# A nanobody against a Ferrovibrio response regulator

The target is a response regulator from Ferrovibrio, possibly a single domain of the full protein. The site spans a helix and the neighbouring strands and loops, a surface that mixes charged side chains with exposed hydrophobic ones.

Target sequence: MPHTHMMMLAAQQPPKAAVVLVVEDDDLVRLMTVDYLESCGYLVLEADNAAKARAWFERQAIDLMFTDVQMPGDMDGIALAEWARANHPTVPVIVTSGVASELARYAAGLMMAKPYDLDAVHARIQAALGKRILPSG

The binder is a nanobody (VHH) of 118 residues, with this starting sequence: QVKLEESGGGLVQAGGSLRLSCAASGSTFNIFSMGWFRQAPGKEREFVADIVPKWDRTYYADSVKGRFTIYRDNYKNTVYLQMNSLKPEDTAVYYCNAFDEKTMEDYWGQGTQVTVSS

Computed backbone of the complex, before any changes:
Amino acid sequence: MPHTHMMMLAAQQPPKAAVVLVVEDDDLVRLMTVDYLESCGYLVLEADNAAKARAWFERQAIDLMFTDVQMPGDMDGIALAEWARANHPTVPVIVTSGVASELARYAAGLMMAKPYDLDAVHARIQAALGKRILPSG
Amino acid sequence: QVKLEESGGGLVQAGGSLRLSCAASGSTFNIFSMGWFRQAPGKEREFVADIVPKWDRTYYADSVKGRFTIYRDNYKNTVYLQMNSLKPEDTAVYYCNAFDEKTMEDYWGQGTQVTVSS
């Protein structure tokens, strides 16, 4: 049996881990962020561009997206955040950048200026998820 | 490298059931998110169901929720889609997808036809 509680699938133990999508094109930065957030208890999904991020929204319920602005492909992180706001309005999005003009462009949502500690990312995610009234602890 | 082999498609009457299987060869099954997509003639491919390796978390398209169940058997490297209460609008080619989160690569099966007669 692959699951501890398979005989009662509908009775699987709450609370479920929050699902956080990390969108970051730098492999090392993404790896470090993902590893840290997993150690905090999140289920972390990862994407290295906006197209992969949008594919995750199609195939999994996402509780929060954490995205950098600068990334290759058809959308930068601000365009991705606006897409998510239009298509998945209950999902908070945190956008991060080290460029002040990019931070100013995304006035509609949560921003994090670089540089930051990963502890600050976790705290900001918890704050954003708390505003959604999550079944946490 | 990963190869996906779907089976279990066929012709079934409305209200009937089918179980699709997707066997992965190439060994690293436990790191893949496995999913099913479908494409009806003249329509875009659409998402059906997904299961991620962590916690076996599942997710379903609204059109199949409550009727379809995805699950996996890590010992057989196989993901299943149990399809109950089938409707004519479920008629499509069903594709298995494996997504490797570490390499960001997709793998797709060749598809299996499901036809639901009214």

Every structure and effect described here is computed, and none rests on a binding measurement. Residues are numbered sequentially along each chain, without an antibody numbering scheme.

In the starting model, the nanobody's CDR3 loop lies against target E46, K52 and W56, and CDR1 also touches W56. CDR2 reaches from target R59 and Q60 across to V19, L43 and E38, while binder framework residues F37 and F47 rest against R59. Each step edits the running best, which at first is this starting design.

## Around target E46, K52 and R59

Step 1 is E101R, in CDR3. Binder E101 lies against target W56 and close to the like charge of target E46. The predicted effect is negative, and the variant has no reliable placement on the target. Reversing the charge might be expected to relieve a repulsion, so the contacts do not explain this result.

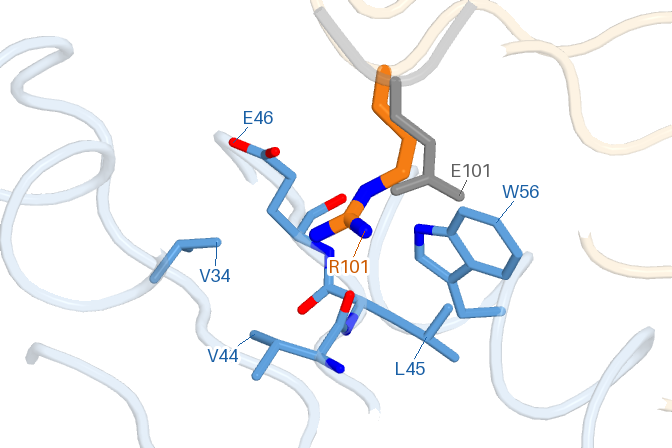
E101R overlaid on the earlier pose near target E46 and W56, with the old side chain gray, the new one orange and target residues blue. Here and below, any dashes link polar atoms that lie close in one sampled model; the text counts only contacts that most of the models share.

Step 2 is D50S, in CDR2. Binder D50 rests against target R59, forms a salt bridge with it, and hydrogen-bonds to target Q60. Computed binding goes down, and the arrangement of the complex becomes uncertain. Serine can still hydrogen-bond, but it is shorter and uncharged, so it probably makes a poorer partner for the arginine.

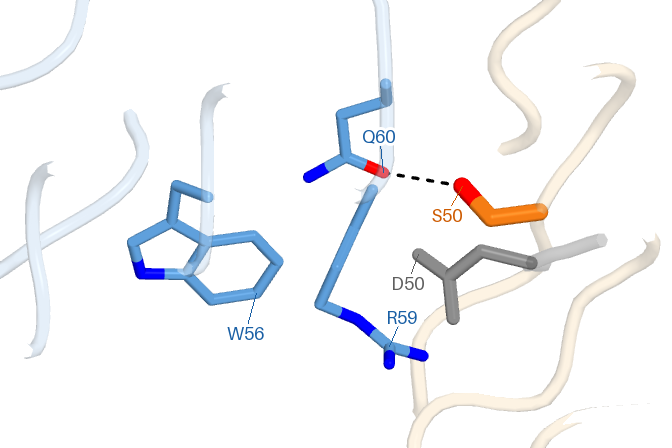
D50S beside target W56, R59 and Q60.

Step 3 makes D106N in CDR3, where the aspartate forms a salt bridge with target K52. The modelled interaction gets weaker, with no dependable pose. Asparagine keeps nearly the same shape while dropping the charge, which suggests that the charge is what matters here.

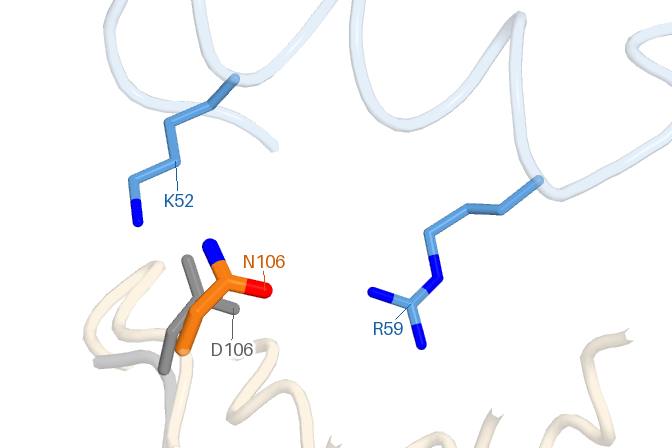
D106N overlaid on the earlier pose, with target K52 and R59.

Step 4 is F99R. The ring of binder F99, in CDR3, sits against target K52 and W56. By the model, the variant is less likely to bind. Its contacts cannot be assigned, but a plausible cost is the exchange of aromatic packing for a positive charge next to a lysine.

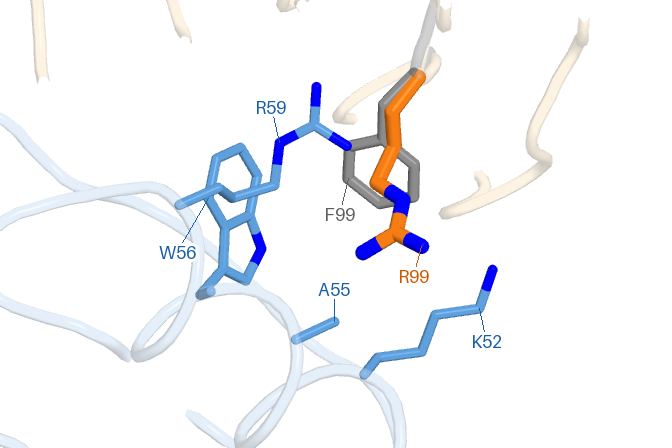
F99R overlaid on the earlier pose among target K52, A55, W56 and R59.

## CDR2 and the target's strands

Step 5 makes R57E. Binder R57 lies across the hydrophobic target residues V19 and L43. Computed binding goes down, so the starting design is still the running best. No clear pose emerges; glutamate may offer less aliphatic surface than arginine and hold its charge too close to the nonpolar patch.

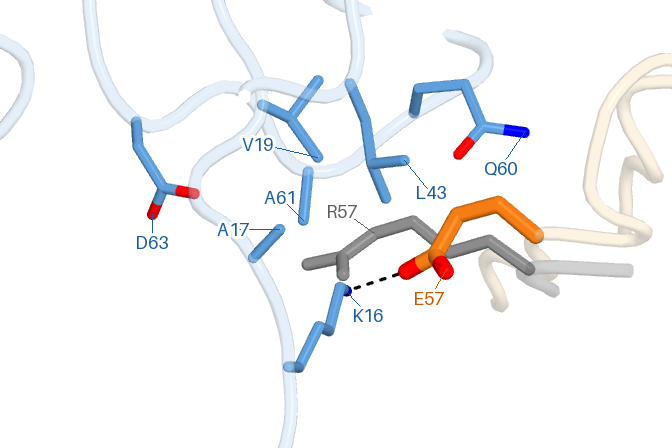
R57E with target V19, L43, Q60 and D63.

Step 6 is W55Y, at a CDR2 position where the tryptophan contacts target A17. The predicted effect is positive, and the variant becomes the running best. Binder Y55 rests on target L43 and hydrogen-bonds to target E38 and the backbone of V44. Its neighbours adjust: binder K54 gives up its bond to that backbone, and binder R57 leaves L43 and gains a hydrogen bond to target Q60. Tyrosine probably suits this spot because it combines a ring for packing with a hydroxyl that can both donate and accept hydrogen bonds.

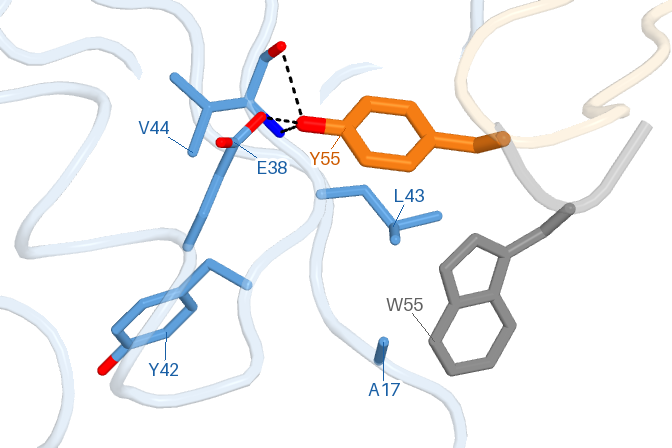
W55Y with target A17, E38, L43 and V44.

## The helix carrying target W56 and its flanks

Step 7 adds S33V, in CDR1, to the W55Y design. The serine sits against target W56. The modelled interaction gets weaker, and the binder cannot be placed with confidence. Although a hydrophobic group can suit a tryptophan, branched valine may be too bulky here, or the hydroxyl may be missed.

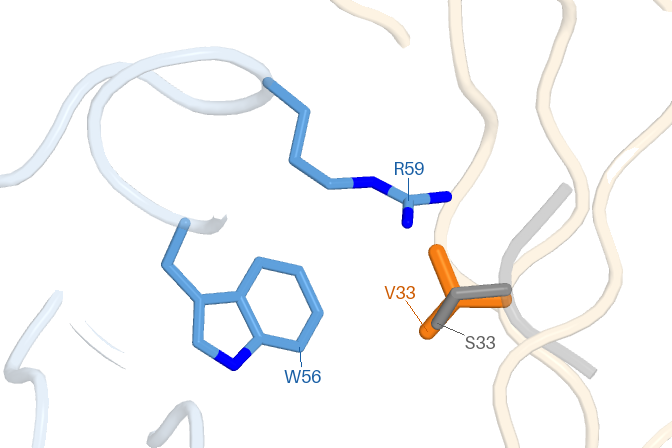
S33V next to target W56 and R59.

Step 8 is D50E, which lengthens the acid that pairs with target R59 and hydrogen-bonds to Q60. Computed binding goes down sharply, leaving no trustworthy pose. Since the charge is preserved, the likely problem is geometry: an extra methylene would shift the carboxylate relative to its partners.

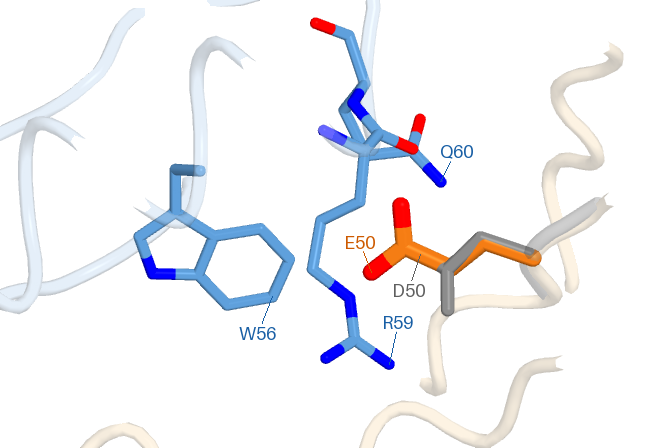
D50E overlaid on the earlier pose, with target W56, R59 and Q60.

Step 9 is the double edit Y59E/E105D. Binder Y59, in CDR2, covers target R59, Q60 and A61, while binder E105, in CDR3, has no consistent contact. The predicted effect is negative. Binder E59 keeps only the packing against Q60, and D105 just grazes target K52. Losing the broad ring is a reasonable explanation, although the effects of the two edits cannot be separated.

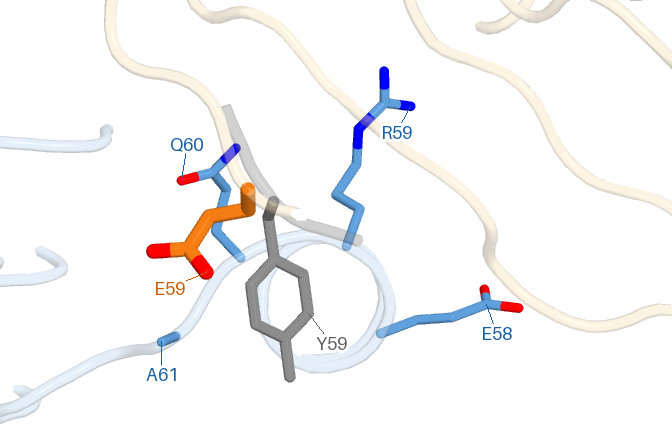
Y59E beside target E58, R59, Q60 and A61.

Step 10, D50H, puts an imidazole in place of the carboxylate that engages target R59 and Q60. The variant is far less likely to bind, by the model, and has no settled position. Histidine is bulkier and mostly neutral, so it presumably fits less well and cannot replace the salt bridge.

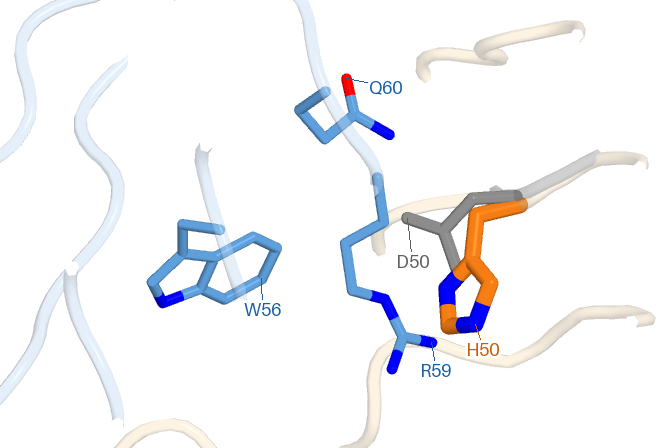
D50H overlaid on the earlier pose near target W56, R59 and Q60.

Step 11 is M104K, in CDR3. The methionine lies along target E46, A47 and D48, and its backbone hydrogen-bonds to target K52. The modelled interaction gets much weaker, with no reliable contacts to inspect. The nearby acids look like partners for a lysine, but repulsion from K52, or the cost of partly burying a charge, may outweigh them.

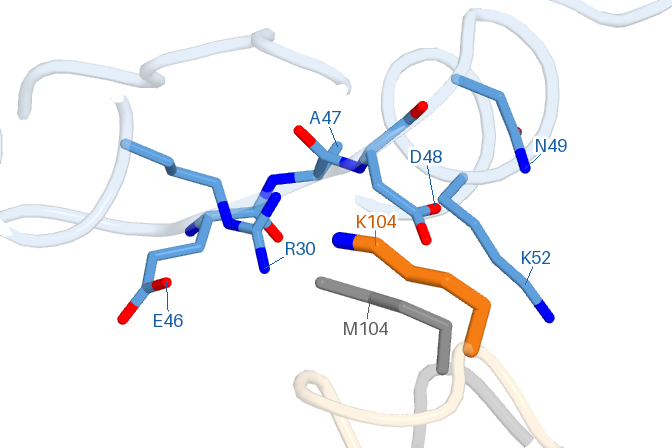
M104K overlaid on the earlier pose, with target E46, A47, D48 and K52.

Step 12 makes D50A, trimming the aspartate that meets target R59 and Q60 to a methyl group. The predicted effect is strongly negative, and the pose is again uncertain. With serine, glutamate, histidine and alanine all faring worse, this position appears to need both the charge and the reach of aspartate.

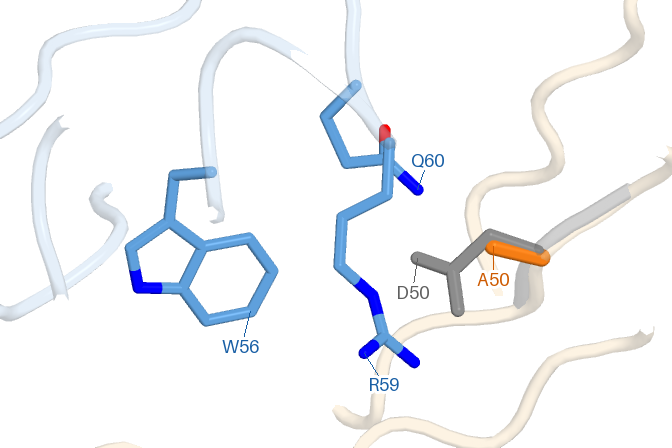
D50A overlaid on the earlier pose beside target W56, R59 and Q60.

Step 13 tries F99R again, now with Y55 present. Binder F99 still rests on target K52 and W56. Computed binding goes down steeply, and the running best continues to carry W55Y alone. No dependable complex emerges, so the new CDR2 contacts apparently cannot offset an arginine on this basic face of the helix.

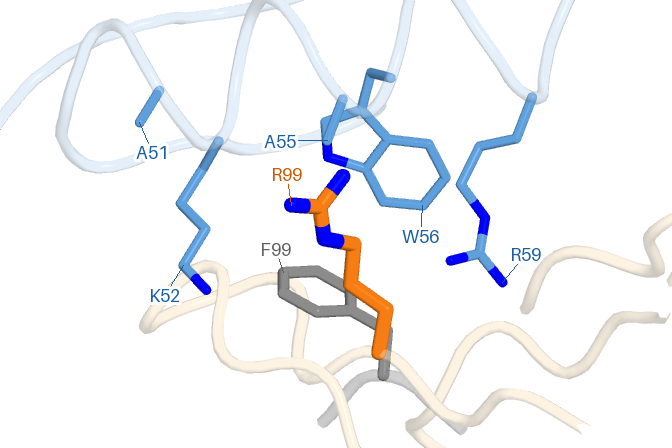
F99R overlaid on the earlier pose, with target A51, K52, A55, W56 and R59.

## The CDR3 and CDR2 surfaces

Step 14 is D100S, at a CDR3 residue with no persistent target contact. Computed binding goes up, and the edit is carried forward. Binder S100 has no persistent contact either, so the contacts do not explain the gain. An indirect effect on loop shape or charge is possible.

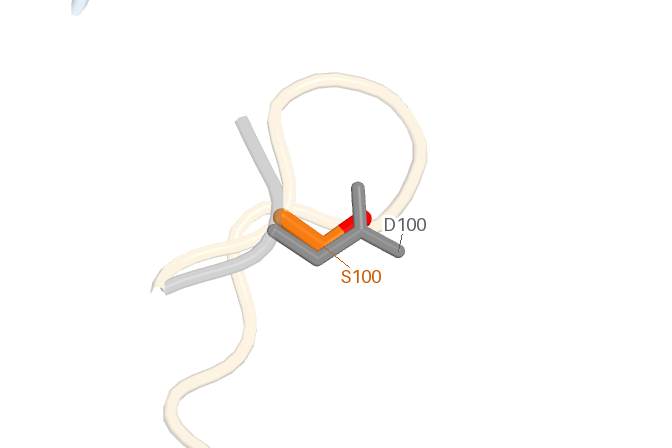
D100S, with no target residue close enough to be drawn.

Step 15 is M104A. In the running best, the methionine contacts target E46 and D48, with its backbone bonded to target K52. The modelled interaction gets stronger, and the edit is kept. Binder A104 only brushes K52, but the backbone of binder S100 now hydrogen-bonds to that lysine, and binder F99 extends its packing to target A55 and R59. A small side chain may let CDR3 settle closer to the helix, which would also fit the result with the long, charged lysine.

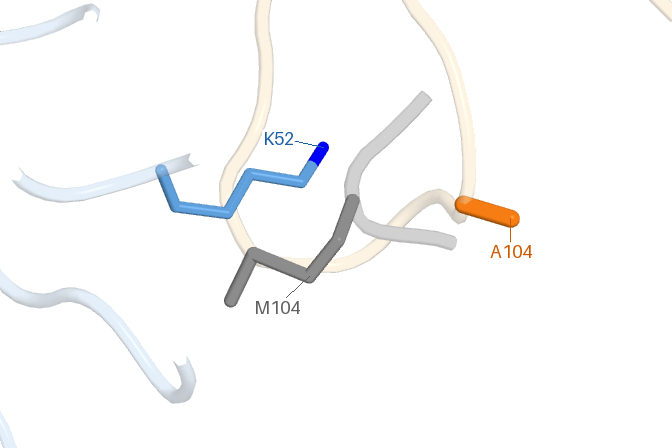
M104A near target K52, with the old binder overlaid on the new pose.

Step 16 combines R57L/K102G. Binder R57 touches target V19 and Q60 and hydrogen-bonds to the latter. Binder K102, initially paired with target E46, by now has no stable contact. The variant is more likely to bind, by the model, and becomes the running best.

Binder L57 keeps the packing and bonds to Q60 through a backbone contact. Binder G102 lightly touches target D48, N49 and K52, and binder Y55 gains packing against target V44. Leucine may supply nonpolar surface without a charge, and glycine may ease the CDR3 turn, but neither edit is tested alone.

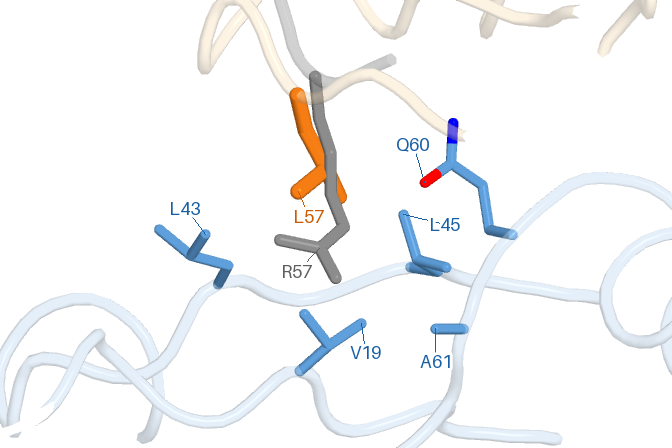
R57L with target V19, L43, L45, Q60 and A61.

Step 17 is I51T/F99N. Binder I51, in CDR2, makes only marginal contact with target Q60, while F99 spans target K52, A55, W56 and R59. The predicted effect is negative. T51 remains marginal, and N99 merely skims K52 and R59. Elsewhere, binder F32 shifts from target E46 to L45 and binder F37 gains contact with R59, while binder V52 loses L45 and L57 loses its backbone bond with Q60. Loss of the ring is the likely cost, in line with F99R, although I51T may contribute.

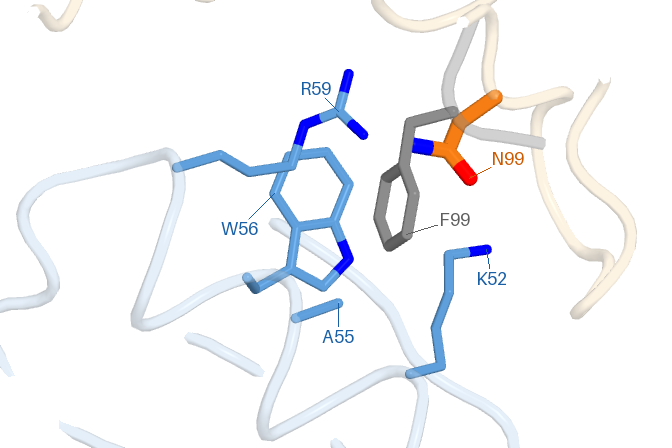
F99N among target K52, A55, W56 and R59.

Step 18 is Y55N. The tyrosine lies on target L43 and V44 and hydrogen-bonds to target E38 and the V44 backbone. The modelled interaction gets much weaker. Binder N55 scarcely reaches L43. Farther away, binder F32 loses target E46 and W56, and binder S33 loses a hydrogen bond to target R59, while binder E101 gains contact with E46. Asparagine is polar, but probably too short to reach the tyrosine's partners.

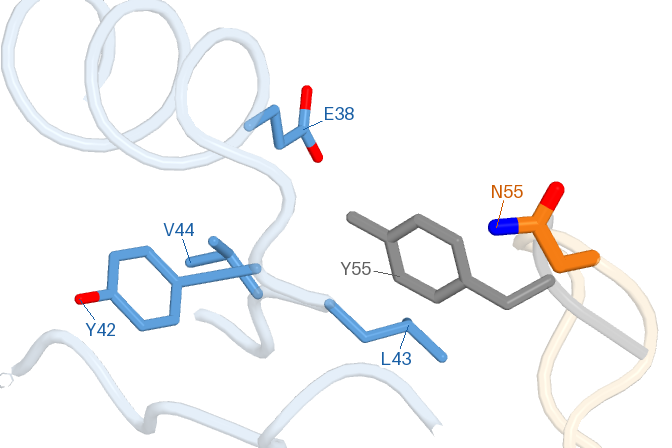
Y55N with target E38, Y42, L43 and V44.

## The interface as a whole

The best design overall comes from step 16 and carries W55Y/R57L/D100S/K102G/M104A. By the model, it is far more likely to bind than the starting design, and its interface is predicted with confidence.

Final sequence: QVKLEESGGGLVQAGGSLRLSCAASGSTFNIFSMGWFRQAPGKEREFVADIVPKYDLTYYADSVKGRFTIYRDNYKNTVYLQMNSLKPEDTAVYYCNAFSEGTAEDYWGQGTQVTVSS

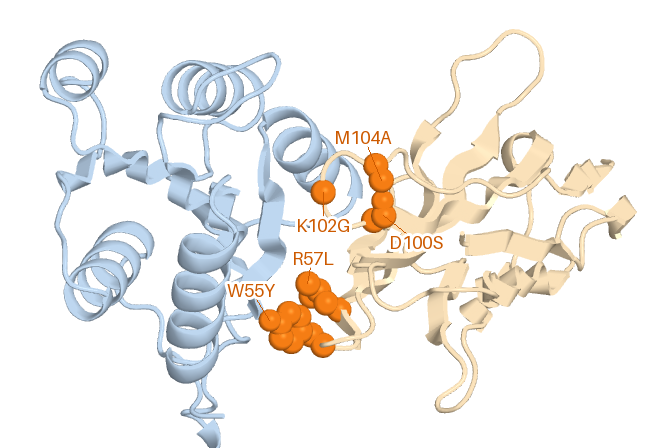
The whole final complex, with the target pale blue, the binder pale orange and the side chains that differ from the start as orange spheres.

On the target's helix, the predictions favor well-placed acids alongside aromatic packing. Binder position 50 prefers aspartate, which engages target R59 and Q60, and position 106 prefers an acid facing target K52. Binder F99 covers the helix face, and Y59 covers its end. Binder S33 and N97 add hydrogen bonds to target R59, while framework F37 and F47 rest on target E58 and R59.

Toward the strands, the predictions favor tyrosine at binder position 55, where it reaches target E38, L43 and V44, next to the salt bridge from binder K54 to E38. Leucine at 57 is favored together with glycine at 102, and small, neutral side chains suit CDR3 positions 100 and 104.

The edits to avoid, by the model, are those that replace binder D50, neutralize D106, remove the rings at 55 or 99 (and probably 59), or put valine at 33 or glutamate at 57. The predictions also disfavor arginine at 101 and lysine at 104, even though target acids lie close to both.